A nanobody against a CRM domain protein

Our target is a CRM domain-containing protein from Verrucomicrobiota, possibly just one domain of the full protein. The site combines a helical surface with neighbouring loops and the start of the chain.

Here is the target: MSAPLTTRQICDLRGRAQRLEAVLKLGKLGITDGFLKSVNEALDQHELIKIKFADLKDQKRELAPQLATLTTSTLVTLIGNVAVLYRQQADPEKRKVDLD

And here is the starting nanobody: QVQLQESGGGVVGPGGSLRLACAFSGRTSSIYVIAWFRQTPGEERDFVAAITMSDDSTSYGDFVEGRFTITRDNAKNTVNLQMNFLKPEDTADYYCAAFVLLSEYRRETYWGQGTQVTVSS

A model of the two together, with the target as the first chain:
């Protein structure tokens, strides 16, 4: 896993995330192999993504960190029923999110 | 380069118990999570339980409802899933998965062959 993000970096990512639309919804099936593939693809494409809990909201505090762990991403925030994940793109030329 | 072998599946009545085992070998130092998933025909593999290799923290799917326990036996390179109070709805093929970080940016998931659990009267 990459080095932890600083508090400043987390705040920056939260600000950027405010204008994002959820790209994925976690439904009543929860975390599936297919869902994990979708999350990894979205992270590779966008680096910073929103995932909405359309179901299983009573387990969001357990599931959101588990998603981050399984995809080796950072859980930037969990507000309401929306988790924000960040993972830096490996190819510097494809990166879209600039962190200090 | 990680091999997984599940065992312990079988047929049991409602309310019964089974203990599944996942033996893993190969480049095991790269594994950051061992997880169990389950699958019924025509469906995706659903998350059941996971254990994080760095600190043995665990998590479970919603339907588990406290009935299953995932544990690790470091001496034998195995992860076990103790399943109690089994219901017909738990009938599925159970798969062990190793989540592997080969480099900072390269992730792979390795799957076992599966072990069938059948809960019927």
């Amino acid at each position: 896993m990459s080095a932890p993000l600083t508090t400043r970096q987390i705040c920056d990512l939260r600000g950027r995330a405010q204008r994002l639309e959820a790209v994925l919804k976690l439904g009543k099936l929860g975390i599936t192999d297919g869902f994990l593939k979708s999350v990894n693809e979205a992270l590779d494409q966008h680096e910073l993504i929103k995932i909405k809990f359309a179901d299983l909201k009573d387990q969001k505090r357990e599931l959101a960190p588990q998603l981050a762990t399984l995809t080796t991403s950072t859980l930037v925030t969990l507000i309401g029923n929306v988790a924000v994940l960040y993972r830096q793109q490996a190819d510097p030329e494809k990166r879209k999110v600039d962190l200090d | 380069q990680v091999q997984l072998q599940e065992s312990g599946g079988g047929v049991v009545g409602p309310g019964g118990s089974l203990r599944l085992a996942c033996a893993f070998s190969g480049r095991t130092s790269s594994i950051y999570v061992i997880a169990w998933f389950r699958q019924t025909p025509g469906e995706e593999r659903d998350f059941v339980a996971a254990i994080t290799m760095s600190d043995d923290s665990t998590s479970y799917g919603d339907f588990v409802e406290g009935r299953f326990t995932i544990t690790r036996d470091n001496a034998k390179n195995t992860v076990n899933l103790q399943m109690n109070f089994l219901k017909p709805e738990d009938t599925a093929d159970y798969y062990c998965a190793a989540f592997v970080l080969l480099s900072e940016y390269r992730r792979e998931t390795y799957w076992g062959q599966g072990t069938q659990v059948t809960v019927s009267s």

Both chains are numbered sequentially, without an antibody numbering scheme. Every structure, and every gain, loss or tie, is a computed estimate rather than a measurement.

At the outset, the binder's framework residues Glu44, Arg45 and Phe47 hydrogen-bond to the target's Ile31 to Gly34 stretch. Its CDR1 and CDR3 loops reach the target's Leu70, Thr72, Arg87 and Ala90, while CDR2 meets Gln66. At each step, a script mutates the best design so far, the incumbent.

We begin with I34M/S59G/E104R. The binder's Ser59 rests against the target's Gln66, while its Ile34 and Glu104 have no lasting contact. Predicted binding is greatly improved, and this becomes the incumbent. Gly59 only grazes Gln66, Arg104 brushes the target's Met1, and Met34 still touches nothing. The binder's Tyr105 gains a hydrogen bond to the target's Gln88. Removing a side chain may let CDR2 settle closer, but this step cannot apportion the credit.

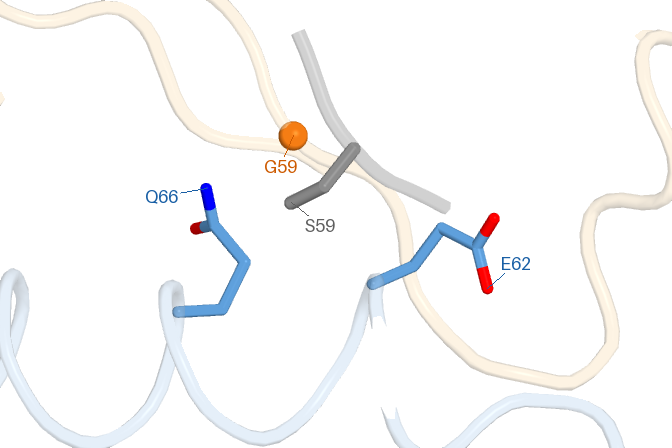
S59G beside the target's Glu62 and Gln66, with the old side chain gray, the new orange and target residues blue. The close-ups each come from a single predicted structure, whose polar contacts are dashed; the text follows the consensus of the predictions, so the two can differ.

Next comes G59P/Y105F. The binder's Gly59 skims the target's Gln66, and its Tyr105 bonds to Gln88 and lies against Gln89 and Ala90. The model says the pair weakens the interface, so neither is kept. Phe105 covers the same loop without the hydrogen bond. Pro59 presses on Gln66, while the binder's Phe47 loses that residue, so proline may be propping the surfaces apart.

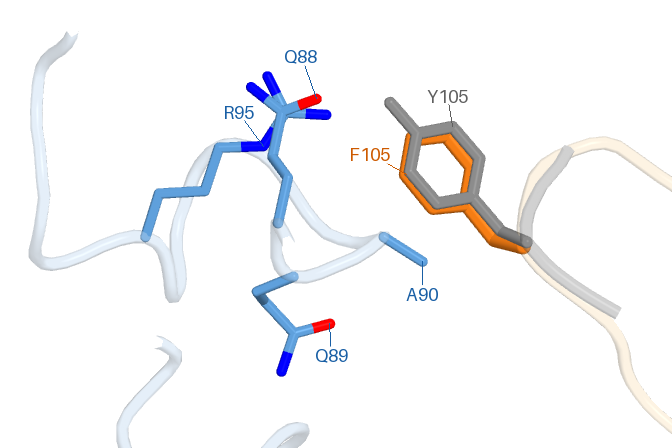
Y105F with the target's Gln88, Gln89, Ala90 and Arg95.

In F99Y/R104N/Y105W, the outgoing Phe99 touches the target's Leu70, Arg104 brushes its Met1, and Tyr105 holds its Gln88 loop. The binder's modelled hold is weaker, and the incumbent stays. The pose shifts: Tyr99 bonds to the target's Asp33 and meets Leu36, Trp105 moves to its Ala90 and Asp91, and Asn104 makes no contact. Hydrogen bonds to the target's Thr32 and Leu70 backbone disappear, suggesting the larger side chains fit only at a cost elsewhere.

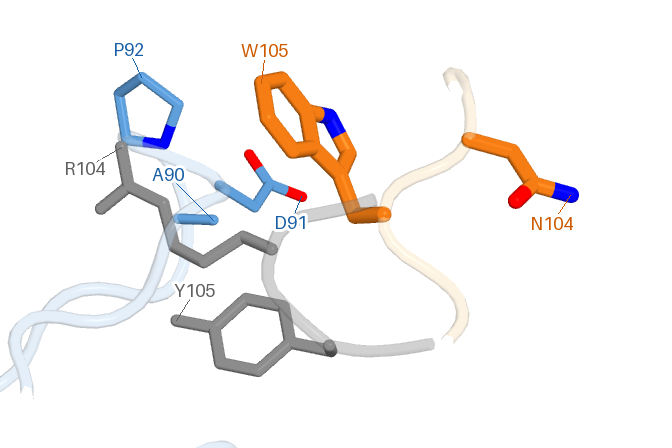
Y105W and R104N near the target's Ala90, Asp91 and Pro92, with the old binder overlaid on the new pose.

Now take S30D/G59S/R107Q. The binder's Ser30 is clear of the target, Gly59 skims the target's Gln66, and Arg107 lies against its Thr72 and Arg87. Predicted affinity stands far below the incumbent's. No reliable binding arrangement emerges, so we have no new contacts to read, and any of the three could be responsible.

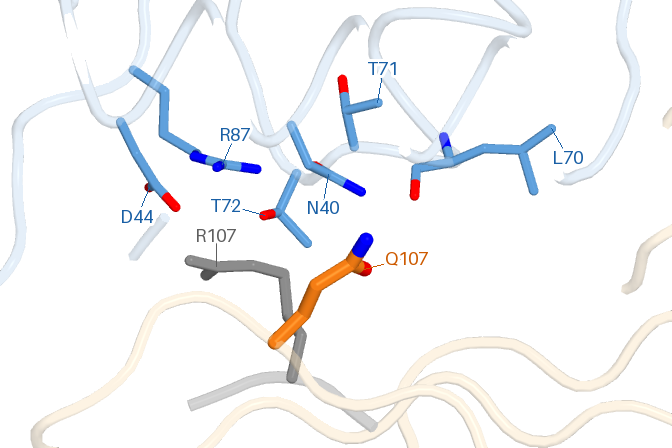
R107Q among the target's Asp44, Thr72 and Arg87.

D56G changes a CDR2 aspartate with no lasting target contact. With it, binding is expected to go up, and we have a new incumbent. Gly56 makes no contact either, so contacts do not explain the gain. Extra loop freedom or the loss of a negative charge might.

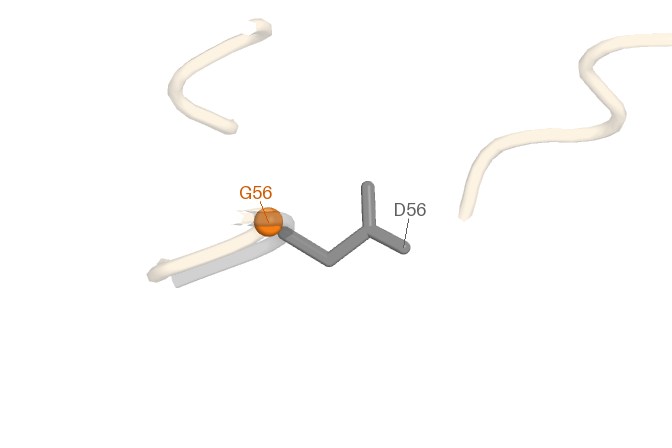
D56G, with no target residue near enough to draw.

G59S now comes alone, replacing a glycine whose backbone, in this incumbent, hydrogen-bonds to the target's Gln66. When serine is introduced, predicted binding declines sharply, and we keep glycine. Ser59 leans on Gln66 but loses that bond, and the binder's Asp62 loses its backbone bond to the target's Gln59. This isolates position 59: even a small side chain seems to hinder close backbone approach.

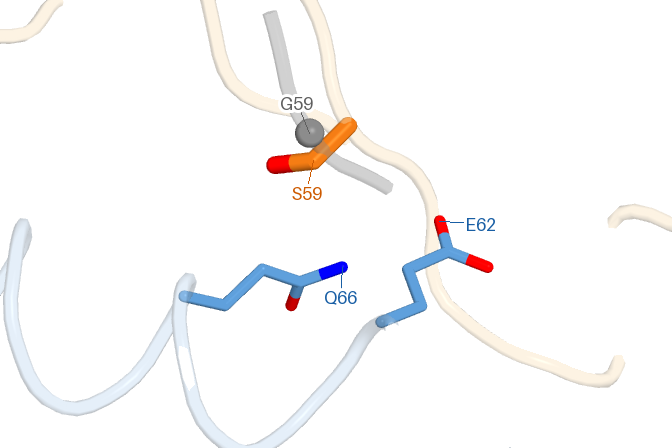
G59S beside the target's Glu62 and Gln66.

We turn to F99V/Y105F. The binder's Phe99 sits against the target's Leu36 and Leu70, and its Tyr105 bonds to Gln88 and Arg95 while touching Gln89 and Ala90. Computed binding is improved, and both mutations go forward. Val99 only grazes the target's Leu70 and Thr72, and Phe105 lies along Gln88 to Ala90. The binder's Tyr32 and Val33 now reach the target's Thr69, although some contacts with its Asp33 go. Perhaps less bulk at 99 lets CDR1 close in, though neither mutation is isolated.

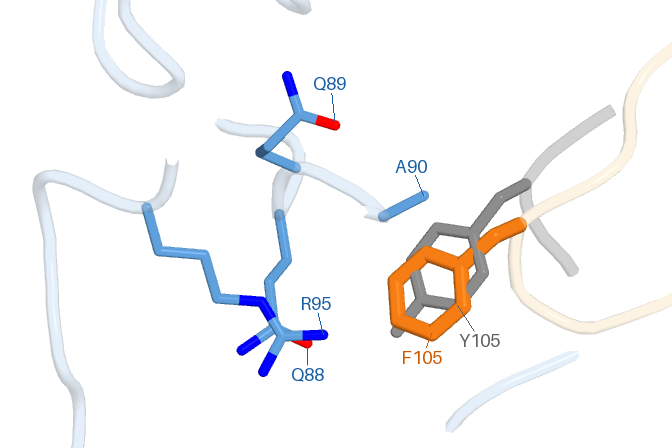
Y105F against the target's Gln88, Gln89, Ala90 and Arg95.

V33L/L101F enlarges two binder residues: Val33, which touches the target's Thr69, and Leu101, which touches its Met1 and Thr72. The model predicts a weaker interface, so the incumbent stands. Leu33 adds the target's Leu70, and Phe101 keeps both partners. Crowding is possible, but the contacts show no obvious fault; touching more need not mean fitting better.

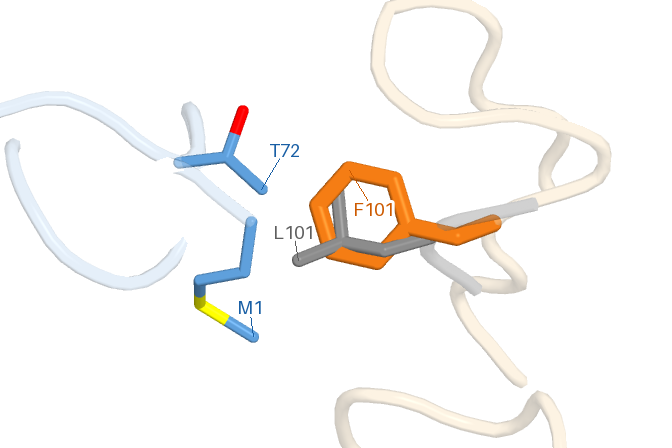
L101F with the target's Met1 and Thr72.

Then we have Y32G/V99T/F105L. The binder's Tyr32 spans the target's Met1, Thr69 and Thr72, Val99 grazes Leu70 and Thr72, and Phe105 covers the Gln88 loop. This variant's predicted hold is far weaker, and it is dropped. The model cannot place it with any certainty. Losing the broad ring at 32 is a plausible cause, as is putting a hydroxyl near the target's nonpolar Leu70.

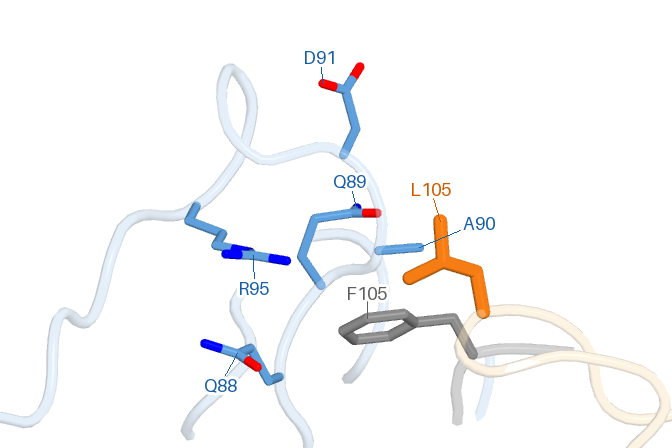
F105L overlaid on the incumbent's pose, near the target's Gln88, Gln89 and Ala90.

Y32L/G59R replaces that same tyrosine and the glycine beside the target's Gln66. Expected affinity falls well below the incumbent's, with no dependable pose. Arginine is far larger than the serine already disfavored at 59, so we cannot tell whether Leu32 contributes to the loss.

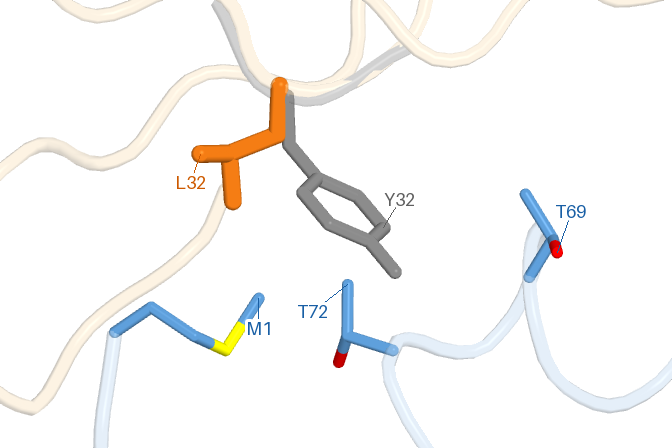
Y32L overlaid on the incumbent's pose, with the target's Met1, Thr69 and Thr72.

With R104S/F105L, we change the binder's Arg104, now against the target's Ser2, and Phe105, on its Gln88 loop. Binding is predicted to stay about flat, and the incumbent remains. Ser104 brushes the target's Met1 and Ala90, while Leu105 contacts Met1, Gln88 and Ala90. Apparently this edge can do without the positive charge and the ring, perhaps because leucine still supplies a nonpolar surface.

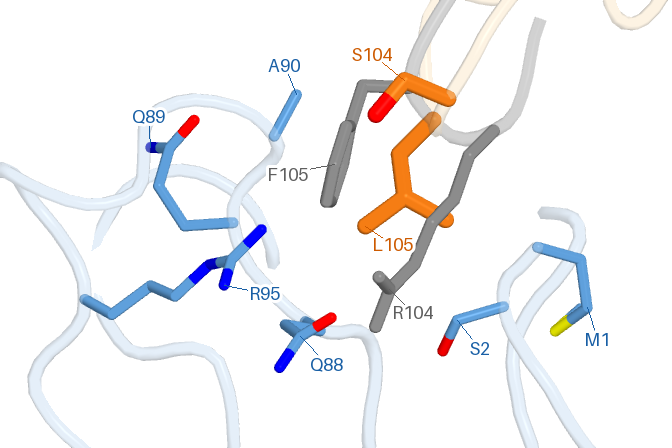
F105L and R104S near the target's Met1, Ser2 and Gln88 to Ala90.

G59D again alters the glycine that skims the target's Gln66. On its introduction, computed binding declines steeply, and it is set aside. No trustworthy pose is found. Aspartate adds bulk where space seems scarce, and its charge may also be repelled by the target's nearby Glu62.

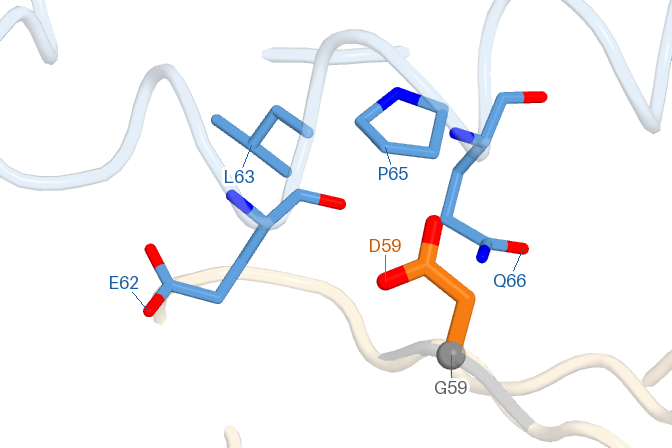
G59D overlaid on the incumbent's pose, beside the target's Glu62, Leu63, Pro65 and Gln66.

Consider A50D/G59L/R104G. The binder's Ala50 lightly touches the target's Gln66 and Leu70, Gly59 skims Gln66, and Arg104 meets Ser2. Predicted binding is greatly reduced, and the incumbent is unchanged. With no settled pose to inspect, we can only suspect crowding at 59, or the cost of burying a charge against the target's Leu70.

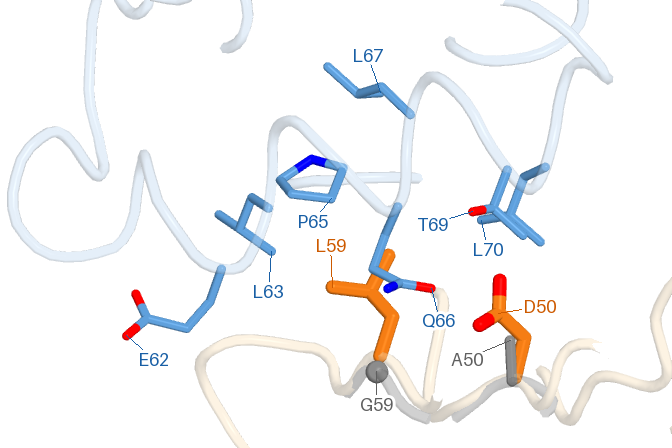
A50D and G59L overlaid on the incumbent's pose, facing the target's Glu62, Gln66 and Leu70.

V99G removes a binder side chain that only grazes the target's Leu70 and Thr72. The model says this severely weakens the interface, so valine stays. The variant cannot be reliably placed, and such light contacts hardly explain that. Valine may brace the base of CDR3, where glycine would leave a gap and a looser backbone.

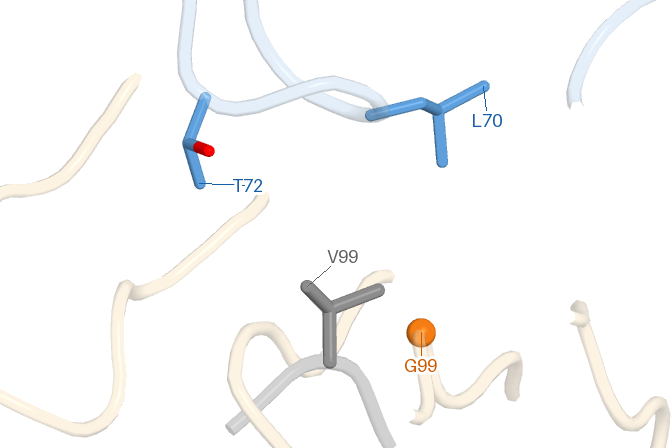
V99G with the target's Leu70 and Thr72.

V33R replaces the binder's valine against the target's Thr69. The expected hold on the target is much weaker, and the mutation is discarded. No convincing complex forms in the model. A long, charged side chain probably cannot fit against this helix, which would agree with the milder loss in the variant carrying Leu33.

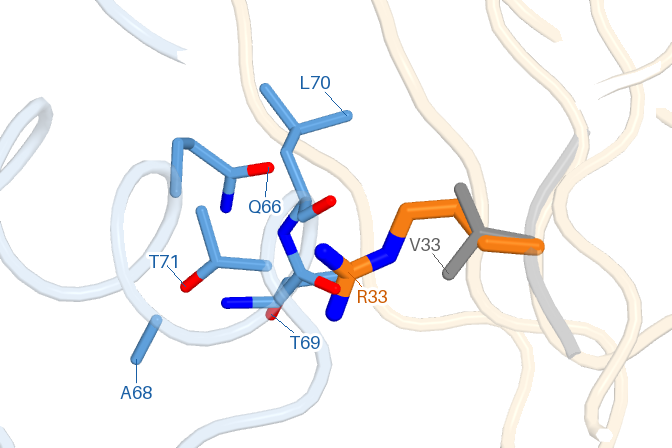
V33R overlaid on the incumbent's pose, near the target's Gln66, Thr69 and Leu70.

Now for Y32F/F105Y/R107Y. The binder's Tyr32 touches the target's Met1, Thr69 and Thr72, and Phe105 covers the Gln88 loop. Its Arg107 forms a salt bridge with the target's Asp44, hydrogen-bonds to Thr72 and lies against the like-charged Arg87. Predicted affinity stands below the incumbent's, so nothing is kept. Of those partners, Phe32 and Tyr107 each retain only Thr72, while Tyr105 regains its bond to Gln88. Losing arginine's polar links may outweigh any relief from charge repulsion.

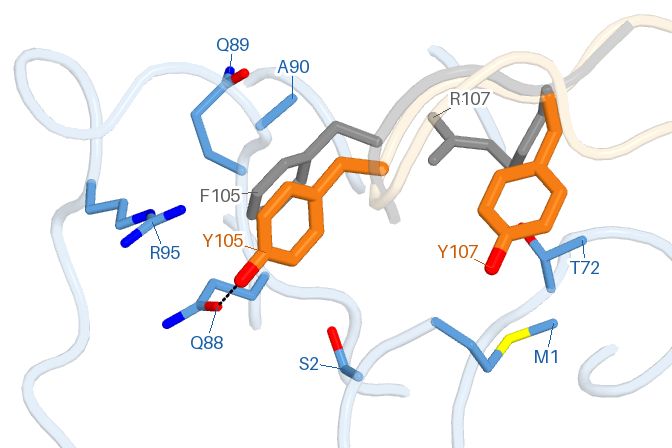
R107Y and F105Y with the target's Thr72, Gln88 and Ala90.

Y32F/L101F changes two binder residues that share the target's Met1 and Thr72, with Tyr32 also reaching Thr69. With both applied, modelled binding stays roughly level, and we keep the incumbent. Phe32 holds Thr69 and Thr72, and Phe101 preserves leucine's contacts. The tyrosine hydroxyl looks dispensable, and suspicion for the earlier V33L/L101F loss shifts toward Leu33.

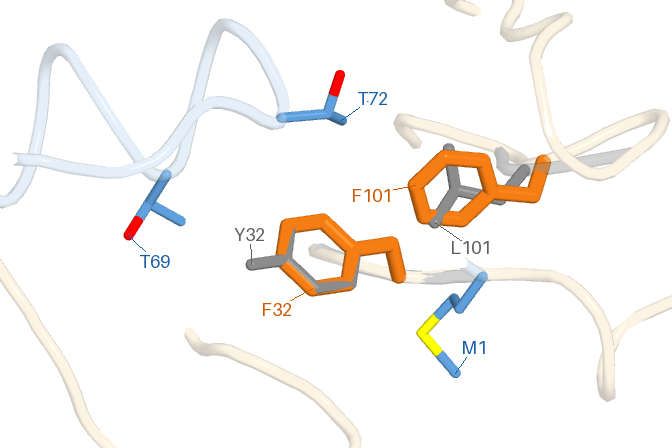
Y32F and L101F around the target's Met1, Thr69 and Thr72.

G59T/F105D/R107L alters the binder's glycine by the target's Gln66, its ring on the Gln88 loop, and its arginine linking Asp44 and Thr72. Predicted binding declines heavily, and the variant is dropped. It yields no credible pose. Each mutation is suspect: threonine adds bulk, aspartate replaces nonpolar surface with charge, and leucine cannot form a salt bridge.

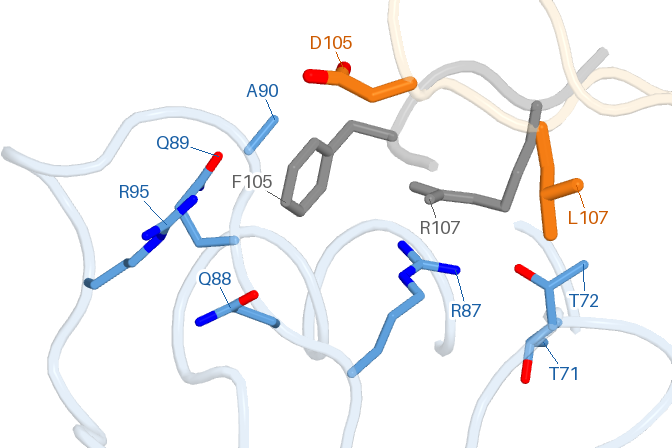
R107L and F105D overlaid on the incumbent's pose, near the target's Thr72, Arg87 and Gln88 to Ala90.

In A35I/T52D/R107Q, the binder's Ala35 grazes the target's Leu70, Thr52 grazes Thr69, and Arg107 holds Asp44 and Thr72. Computed binding is much reduced, and the incumbent stays. Again the binder's placement is uncertain. Added bulk or charge against the helix could be responsible, as could the loss of arginine.

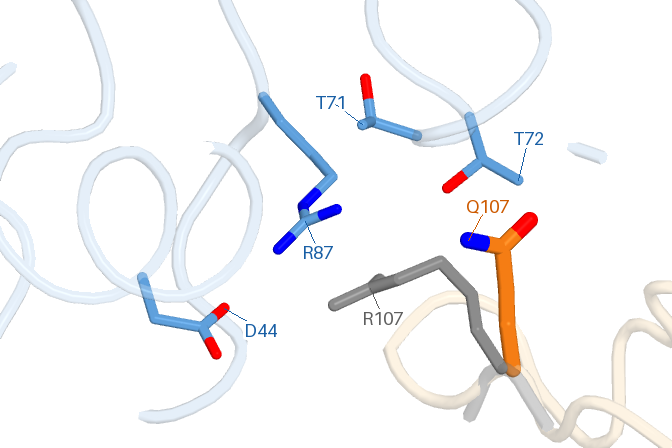
R107Q overlaid on the incumbent's pose, among the target's Asp44, Thr72 and Arg87.

The best design overall therefore carries I34M/D56G/S59G/F99V/E104R/Y105F. It is predicted to bind far better than the starting nanobody, and the model is confident of its interface.

Its sequence is: QVQLQESGGGVVGPGGSLRLACAFSGRTSSIYVMAWFRQTPGEERDFVAAITMSDGSTGYGDFVEGRFTITRDNAKNTVNLQMNFLKPEDTADYYCAAVVLLSRFRRETYWGQGTQVTVSS

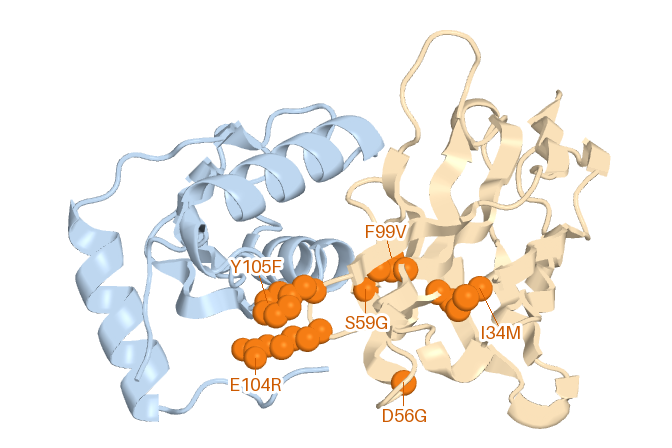
The whole final complex, with the target pale blue, the binder pale orange and side chains that differ from the start as orange spheres.

So what does this target want? The predicted interface rests partly on framework residues that were never varied. The binder's Glu44, Arg45 and Phe47 hydrogen-bond to the target's Thr32, Asp33 and Ile31 respectively, while its Phe37 meets the target's Leu36 and its Asp62 meets the target's Leu56 and Gln59.

Against the target helix running through Gln66 to Leu70, the predictions favor small binder residues. Glycine at 59 is the clearest preference, since every replacement tried accompanied a loss. Valine suits 33 and 99, and glycine is favored over aspartate at 56, away from the contact.

Around the target's Met1, Thr72 and Gln88 loop, they favor broader side chains on the binder: an aromatic ring at 32, and leucine or phenylalanine at 101 and 105. Position 104 appears more forgiving. Arginine at 107, reaching the target's Asp44 and Thr72, looks worth keeping, although it was never changed alone.

What the predictions discourage is any side chain at 59, added bulk or charge against that helix, and stripping 99 down to glycine.